# A nanobody against a Frankia CATRA-associated small protein

The target is the CATRA-Associated Small Protein domain-containing protein from Frankia.

Target sequence: MHFGGGMIDEQIREEALDVLHSALDWETTPGIWSRVSRTLQSLQLAVDAEDSGAVKELTRVLEDLRLDSGRGNDAGKDSGTKATGVVRERLTDTIHKLGK

Starting nanobody, numbered sequentially along the chain: QVQLQESGGGLVQAGGSLRLSCAASGRTSDILRIGWFRQAPGKEREFVATISWYTGSTYYTDSVKGRFTISRDNAKNTVYLQMNSLKPDDTAVYYCAAKVTTRRALDSPEGYDYWGQGTQVTVSS

A model of the two together, with the target as the first chain:
């Protein structure tokens, strides 16, 4: 349910936070992290715009990248690493933006 | 690929307490939320409470607020439902469920992908 006050819907916020926190534990390839980083940039813009629909859609994009990250694939540990550097900073910054 | 096992159900007198446990195994890294639902005879399964696997954020249905507390112990991959001040109307089979996607509501059975077998809670007057 949308509110006319320019706030992000609470359930959409909680869903995004669930996925973003899980992403701190993902182990994946540089190619996937690059896609995550671009998605986070778009997500930060959606949060700044208080666009709940865009936040929901971009959260789904991140979820799809989770499925590709190797969490459901035994080979993923040896083929991937956790987020570091700029990508990890974007993750934590996005969590902070949504937490308030 | 996620398996859930409830325990802790039983018979209790009104005003009493029970603690339910939901032990998760399998691909537990896929879990975003664990929820508790209940189903009384002849009724649809209804939402009780949910907790975020990663953040610990909680939601409760109105009829249990102040009486039930959902909590987690991620070291044991286990979620608990502490039920206090139990009433006969709380009598039901209680199910835990795992939500692995955000695509459906957190307070609807359709939003949860894996289900336990259920544990009976019976509250006598």
């Amino acid at each position: 349910m949308h509110f006319g006050g320019g706030m992000i819907d609470e359930q959409i916020r909680e869903e995004a936070l669930d996925v973003l926190h899980s992403a701190l534990d993902w182990e994946t390839t540089p190619g996937i992290w690059s896609r995550v980083s671009r998605t986070l940039q778009s997500l930060q813009l959606a949060v700044d715009a208080e666009d709940s629909g865009a936040v929901k859609e971009l959260t789904r994009v991140l979820e799809d990248l989770r499925l590709d990250s190797g969490r459901g694939n035994d080979a993923g540990k040896d083929s991937g690493t956790k987020a570091t550097g700029v990508v990890r900073e974007r993750l934590t910054d996005t969590i902070h933006k949504l937490g308030k | 690929q996620v398996q859930l096992q409830e325990s802790g159900g039983g018979l209790v007198q009104a005003g009493g307490s029970l603690r339910l446990s939901c032990a998760a195994s399998g691909r537990t890294s896929d879990i975003l939320r664990i929820g508790w639902f209940r189903q009384a005879p002849g009724k649809e399964r209804e939402f009780v409470a949910t907790i975020s696997w990663y953040t610990g954020s909680t939601y409760y249905t109105d009829s249990v607020k102040g009486r039930f507390t959902i909590s987690r112990d991620n070291a044991k991959n286990t979620v608990y439902l502490q039920m206090n001040s139990l009433k006969p109307d709380d009598t039901a089979v209680y199910y835990c469920a795992a939500k692995v996607t955000t695509r459906r509501a957190l307070d609807s059975p359709e939003g949860y992908d894996y289900w336990g077998q259920g544990t009976q809670v019976t509250v006598s007057s």

All structures and outcomes here come from computational prediction, and none has been measured.

## The three CDRs at the target surface

The first variant is R27N/R33Y/R104N, and predicted affinity decreases sharply. No reliable complex emerges. In the starting design, binder R27 and R104 only graze the target, whereas R33 forms salt bridges with target E14 and D18. Losing that charge pairing is a plausible cause, though the swaps are not separated.

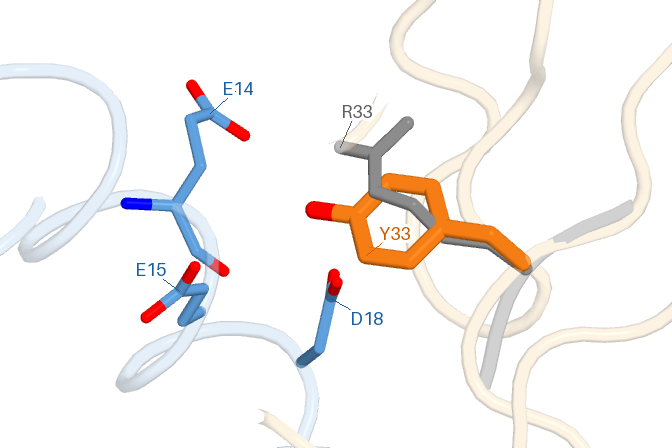
R33Y laid onto the earlier pose near target E14, E15 and D18, with the old side chain gray, the new one orange and target residues blue. The close-ups each come from a single predicted structure, whose polar contacts are dashed; the text counts only contacts that most of the models share.

Y54K, in CDR2, leaves predicted affinity essentially unchanged. The tyrosine lies against target H21 and S22, and lysine keeps the S22 contact, perhaps because its long hydrocarbon stem can partly replace a ring. The starting sequence remains the working design.

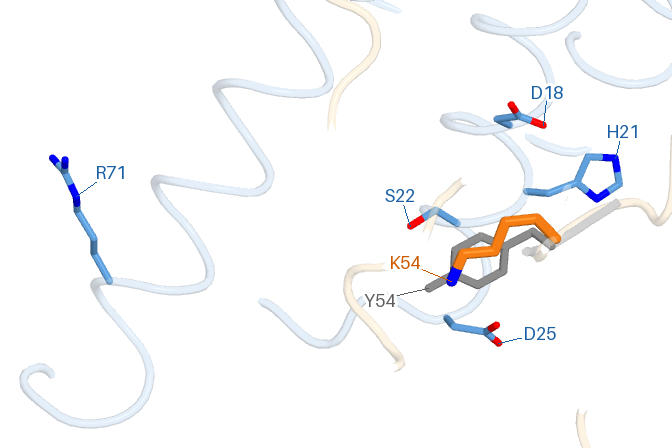
Y54K near target D18, H21, S22 and D25.

For R27Y/R33L/R103P, the predicted effect is strongly negative, and the binder cannot be placed with confidence. The salt bridges of binder R33 are again removed, as is the one from R103 to target D64. Proline also constrains the CDR3 backbone, so several causes are possible.

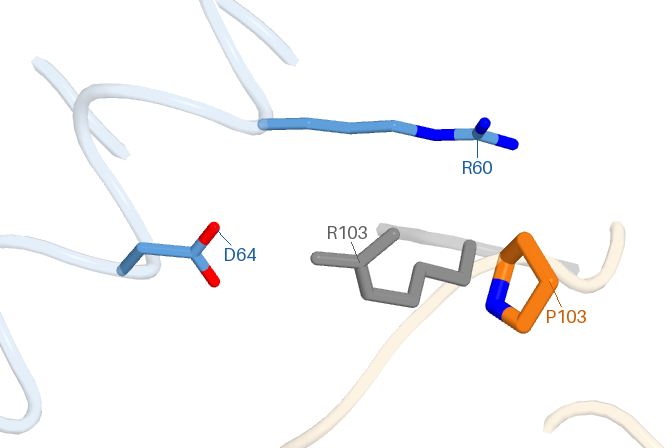
R103P laid onto the earlier pose near target R60 and D64.

R104K has a neutral predicted effect. The arginine only brushes target E15, and lysine finds no lasting partner. Binder R103 stops resting against target R60, at no evident cost.

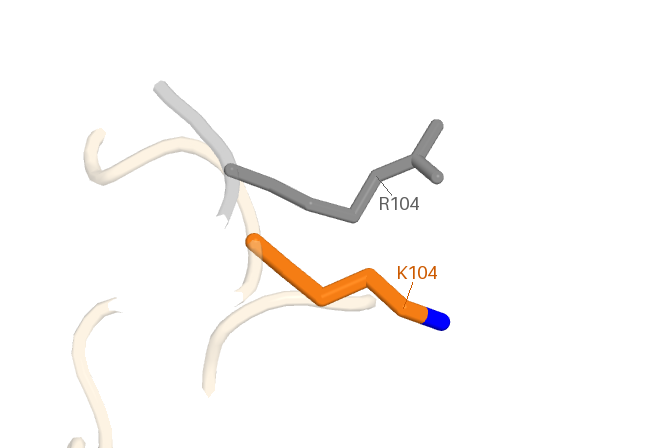
R104K, with no target residue close enough to draw.

With S29D in CDR1, predicted affinity holds steady. A glancing contact with target R71 gives way to one with R66, and the new negative charge forms no salt bridge.

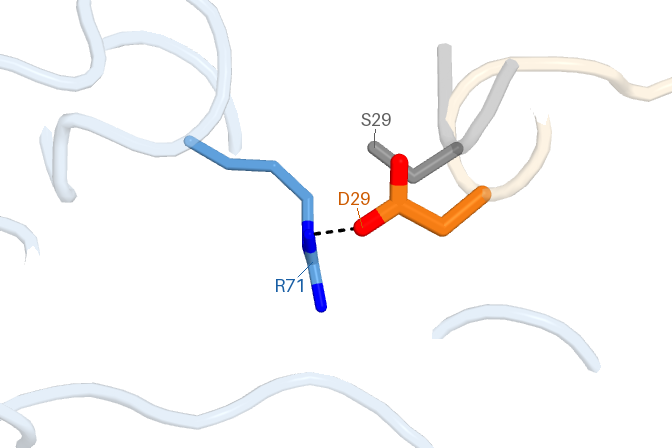
S29D near target R71.

R27Y alone also makes no appreciable predicted difference. The arginine skims target R71, G72 and N73, while tyrosine has no stable contact. This points to R33L, R103P or both as the source of the earlier triple variant's loss.

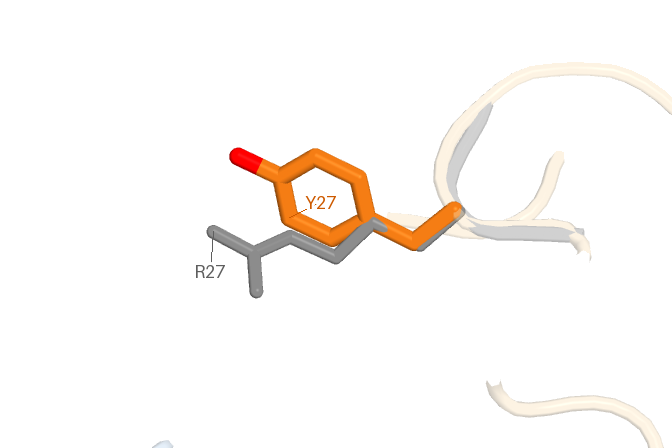
R27Y, with the old binder laid onto the new pose and no target residue close enough to draw.

## CDR1, CDR2 and the helix carrying D18

Predicted affinity decreases with Y54N. Asparagine still meets target H21 but loses S22, the contact that lysine preserves. A short polar side chain probably covers too little of this helix.

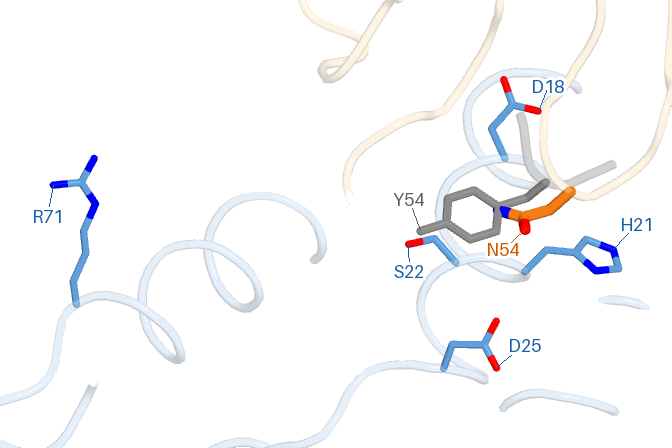
Y54N near target D18, H21, S22 and D25.

S29Y/L32H/Y54L has a large negative predicted effect and yields no dependable pose. It adds bulk at binder position 29, removes the ring at 54, and puts a polar histidine at 32, where leucine lightly touches target D18, V19, E63 and R66. The contacts cannot say which matters.

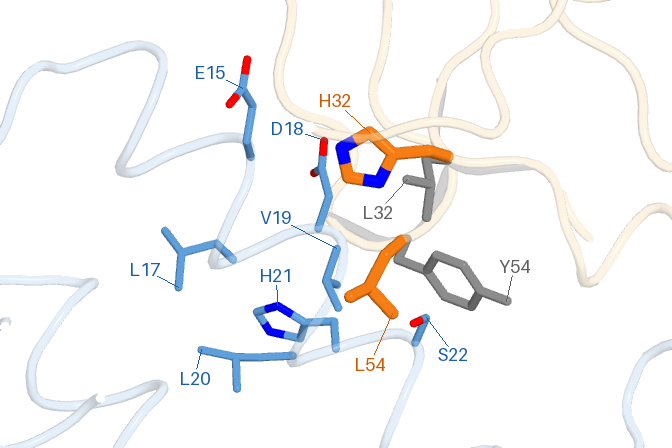
Y54L and L32H laid onto the earlier pose near target D18, V19, H21 and S22.

With S52R/V100L/L106P, predicted affinity decreases steeply, again without a credible complex. Originally, binder S52 hydrogen-bonds to target D18, the V100 backbone bonds to target R66, and L106 rests on target Q11. Arginine complements the nearby acids in charge but may be too large for the serine's place; the other swaps could also contribute.

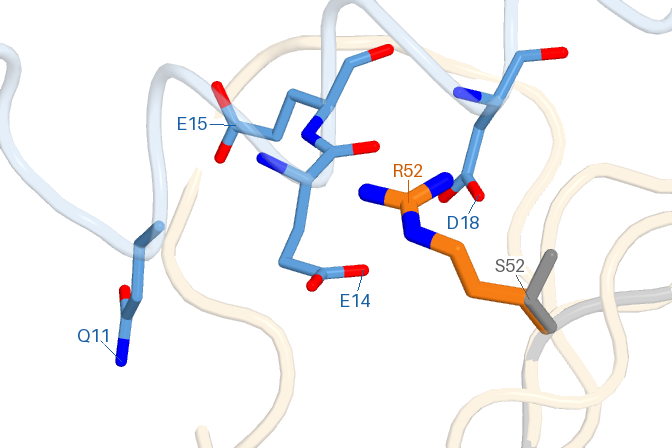
S52R laid onto the earlier pose near target Q11, E14, E15 and D18.

The predicted effect of S29P/L32F/Y59L is neutral. Binder P29 grazes target S22, and F32 turns leucine's light contacts with target D18, V19, E63 and R66 into closer packing. Meanwhile, L59 gives up the tyrosine's contact with target E14, and binder R33 loses its salt bridge to D18. Gains and losses may cancel.

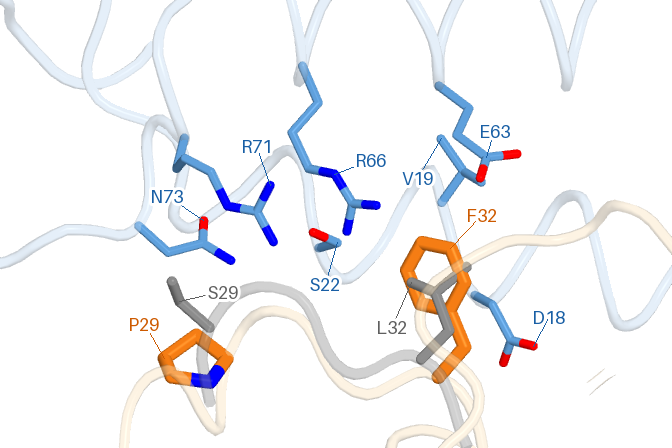
L32F and S29P near target D18, V19, S22, E63 and R66.

S52D by itself brings a large decrease in predicted affinity, with no trustworthy pose. The serine hydroxyl that bonds to target D18 becomes a carboxylate beside both D18 and E14. A lost hydrogen bond and repulsion between like charges are the likely explanation.

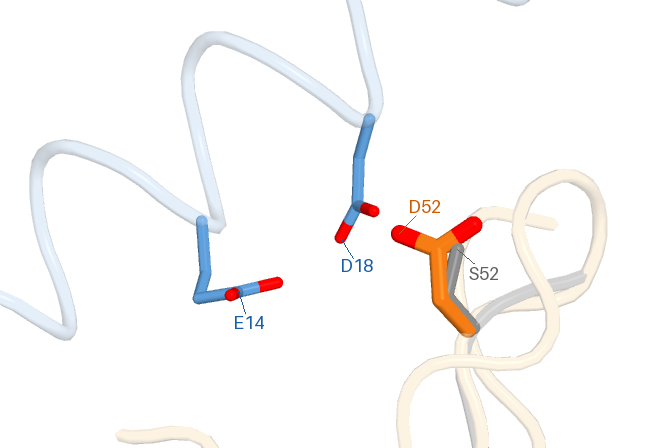
S52D laid onto the earlier pose near target E14 and D18.

Y54L/T55Q/T101M leaves predicted affinity about level. Binder L54 keeps both target H21 and S22, so a ring appears unnecessary there. Q55 retains threonine's contact with target H21, adds L17, and hydrogen-bonds to E14 and D18. Possibly offsetting this, binder positions 101 and 102 lose their hydrogen bonds to target E63. The working design is still the starting sequence.

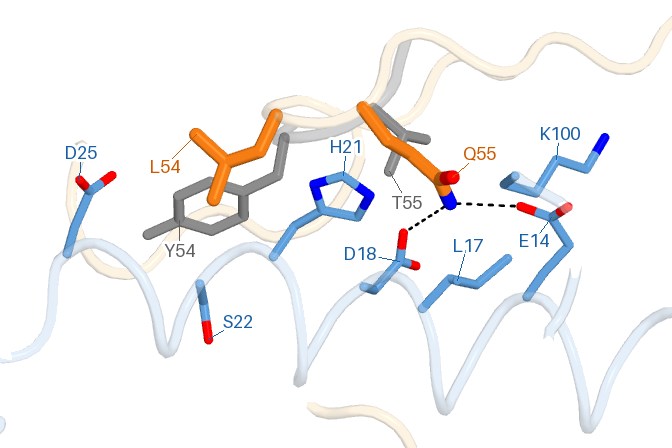
Y54L and T55Q near target E14, L17, D18, H21 and S22.

## The surfaces around target R66, H21 and E14

With R27L/D30Y/V100L, predicted affinity increases. Binder D30 only grazes target R66, whereas Y30 packs against W26, R66 and G70, and neighboring binder S29 settles against target D25. An aromatic ring suits the flat faces of tryptophan and arginine. L27 has no lasting contact and L100 keeps the backbone bond to target R66, so Y30 is the likeliest contributor, although no variant isolates it. All three swaps enter the working design.

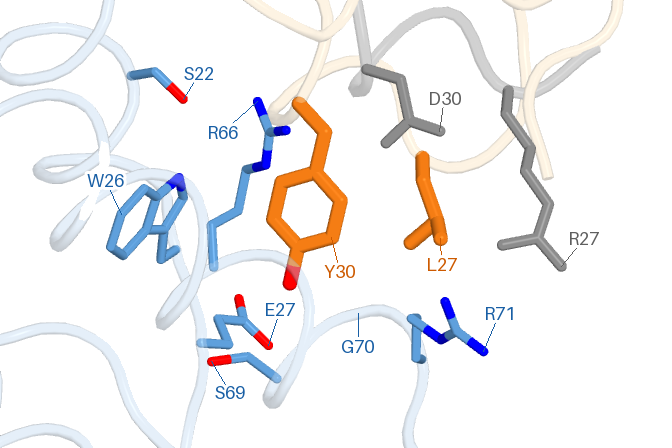
D30Y and R27L near target W26, R66, G70 and R71.

The predicted effect of T55V/L100T/T102A is negative. Binder V55 gains contact with target L17 and a backbone bond to D18, and T100 retains the backbone bond to target R66. A102 keeps its backbone bond to target E63 but lacks the hydroxyl for a second bond. That loss may matter, yet an earlier variant sheds both bonds without a net penalty, so the cause is uncertain.

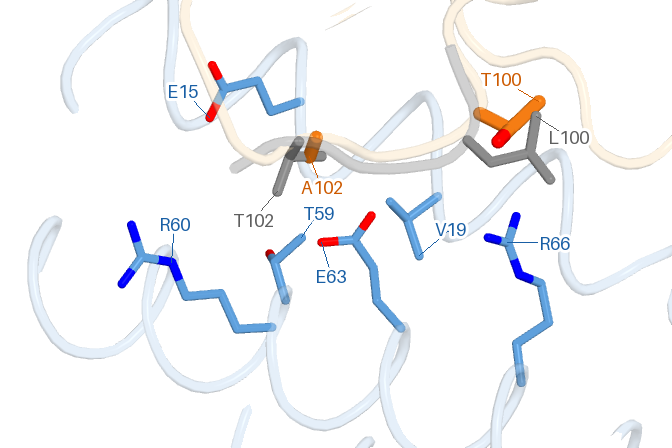
T102A and L100T near target E15, V19, E63 and R66.

Y54S causes a steep decrease in predicted affinity. In the working design, this tyrosine covers target H21 and S22 and also hydrogen-bonds to D25. Serine reaches only H21, and binder S29 loses its own contact with D25. Together with the asparagine, lysine and leucine variants, this suggests that position 54 needs enough length and nonpolar surface to reach target S22.

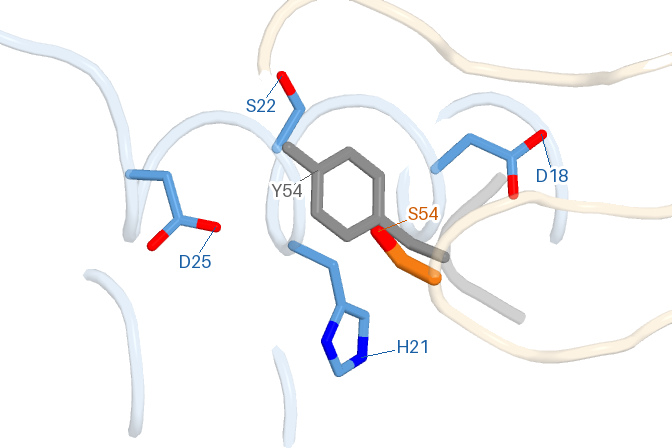
Y54S near target D18, H21, S22 and D25.

For S57P, the predicted effect is positive. Serine's hydrogen bond to target E14 is replaced by packing of the proline ring against that residue. Nearby, binder T55 gains contact with target L17 and a hydrogen bond to D18, while Y54 packs against D25. Proline may hold CDR2 in a shape that fits the helix more closely. S57P joins the working design.

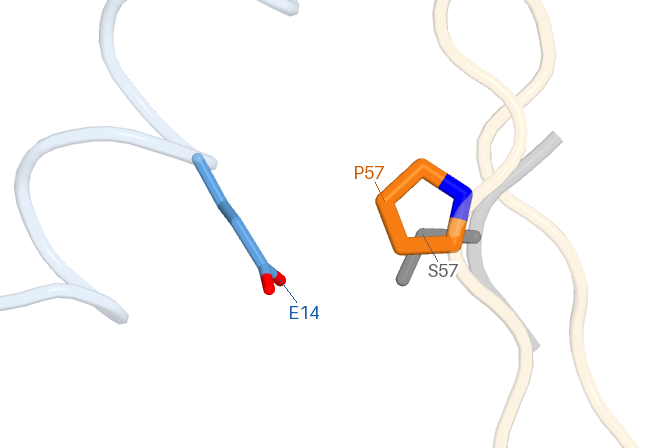
S57P near target E14.

Predicted affinity decreases markedly with Y30W/S52Y/L100N. Binder W30 stays on target R66 and reaches L67 but loses W26. Y52 presses against target E14, E15 and D18 without serine's hydrogen bond, while N100 keeps the backbone bond to R66. Binder R33 and Y54 gain contacts with target D18, but the hydrogen bonds from S29 to target S22 and from Y54 to D25 disappear. The larger rings may shift the loops, though no single swap can be blamed.

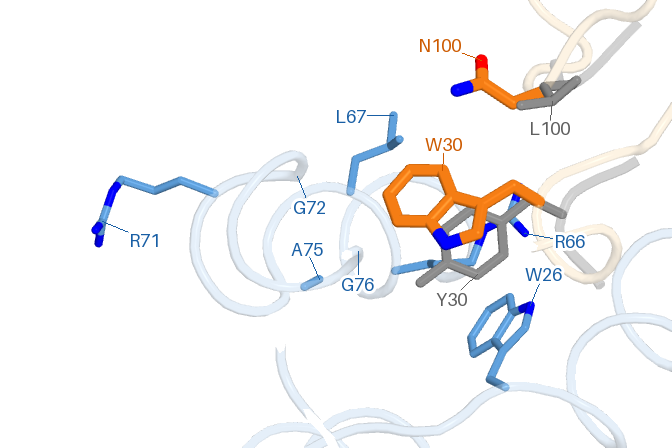
Y30W and L100N near target W26, R66 and L67.

T102Y leaves predicted affinity much the same. Tyrosine retains the contact with target E15 and the backbone bond to E63, and adds hydrogen bonds to D18 and, through a backbone contact, R60. Threonine's second bond to target E63 is lost, as is binder R103's salt bridge to it. The exchange appears even, and T102 stays.

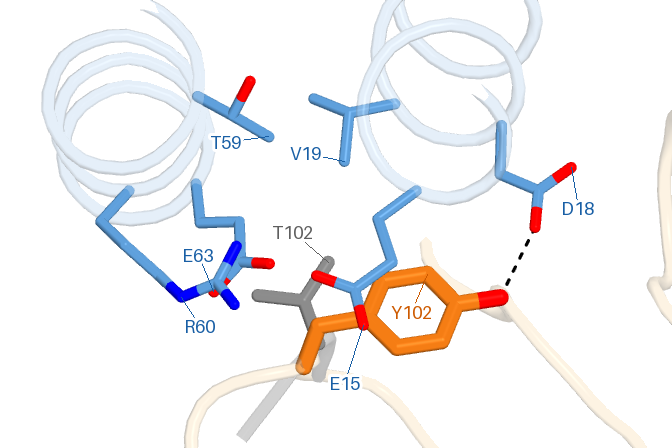
T102Y near target E15, D18, R60 and E63.

## The assembled interface

The best design overall carries R27L/D30Y/S57P/V100L. Its predicted affinity is far higher than that of the starting nanobody, and its interface is modelled with confidence.

Final sequence: QVQLQESGGGLVQAGGSLRLSCAASGLTSYILRIGWFRQAPGKEREFVATISWYTGPTYYTDSVKGRFTISRDNAKNTVYLQMNSLKPDDTAVYYCAAKLTTRRALDSPEGYDYWGQGTQVTVSS

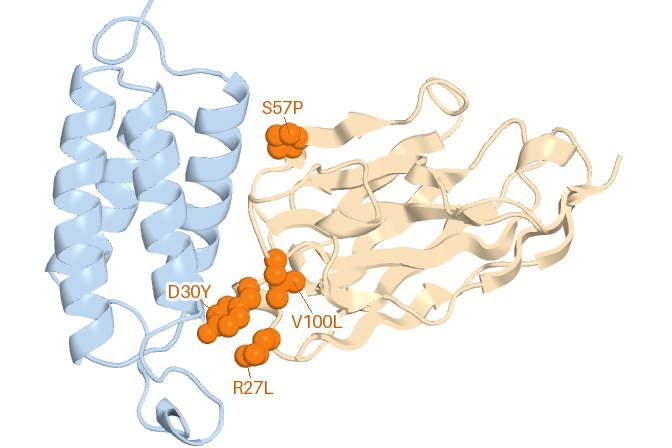
The whole final complex, with the target pale blue, the binder pale orange and side chains that differ from the start as orange spheres.

The predictions favor a binder whose CDR2 fits closely along the target helix from E14 to D25. Binder position 52 suits a small hydroxyl that bonds to target D18. Position 54 needs a sizeable side chain reaching target S22, with tyrosine also bonding to D25. Proline is favored at 57, against target E14, with T55 covering L17 and H21.

In CDR1, the favored design sets Y30 against target W26 and R66, and nonpolar L32 against D18 and V19. In CDR3, the backbone at binder position 100 bonds to target R66 with every side chain seen in a confident pose. T101 and T102 hydrogen-bond to target E63, although tyrosine also serves at 102, and R103 pairs with target E63 and D64. Binder positions 27 and 104 appear to contribute little.

The predictions argue most directly against an acid at binder position 52 and short polar residues at 54. Bulky residues at 52, and replacements of R33, appear only in combined variants with large predicted losses. Both warrant caution, although R33 is not among the final design's main contacts.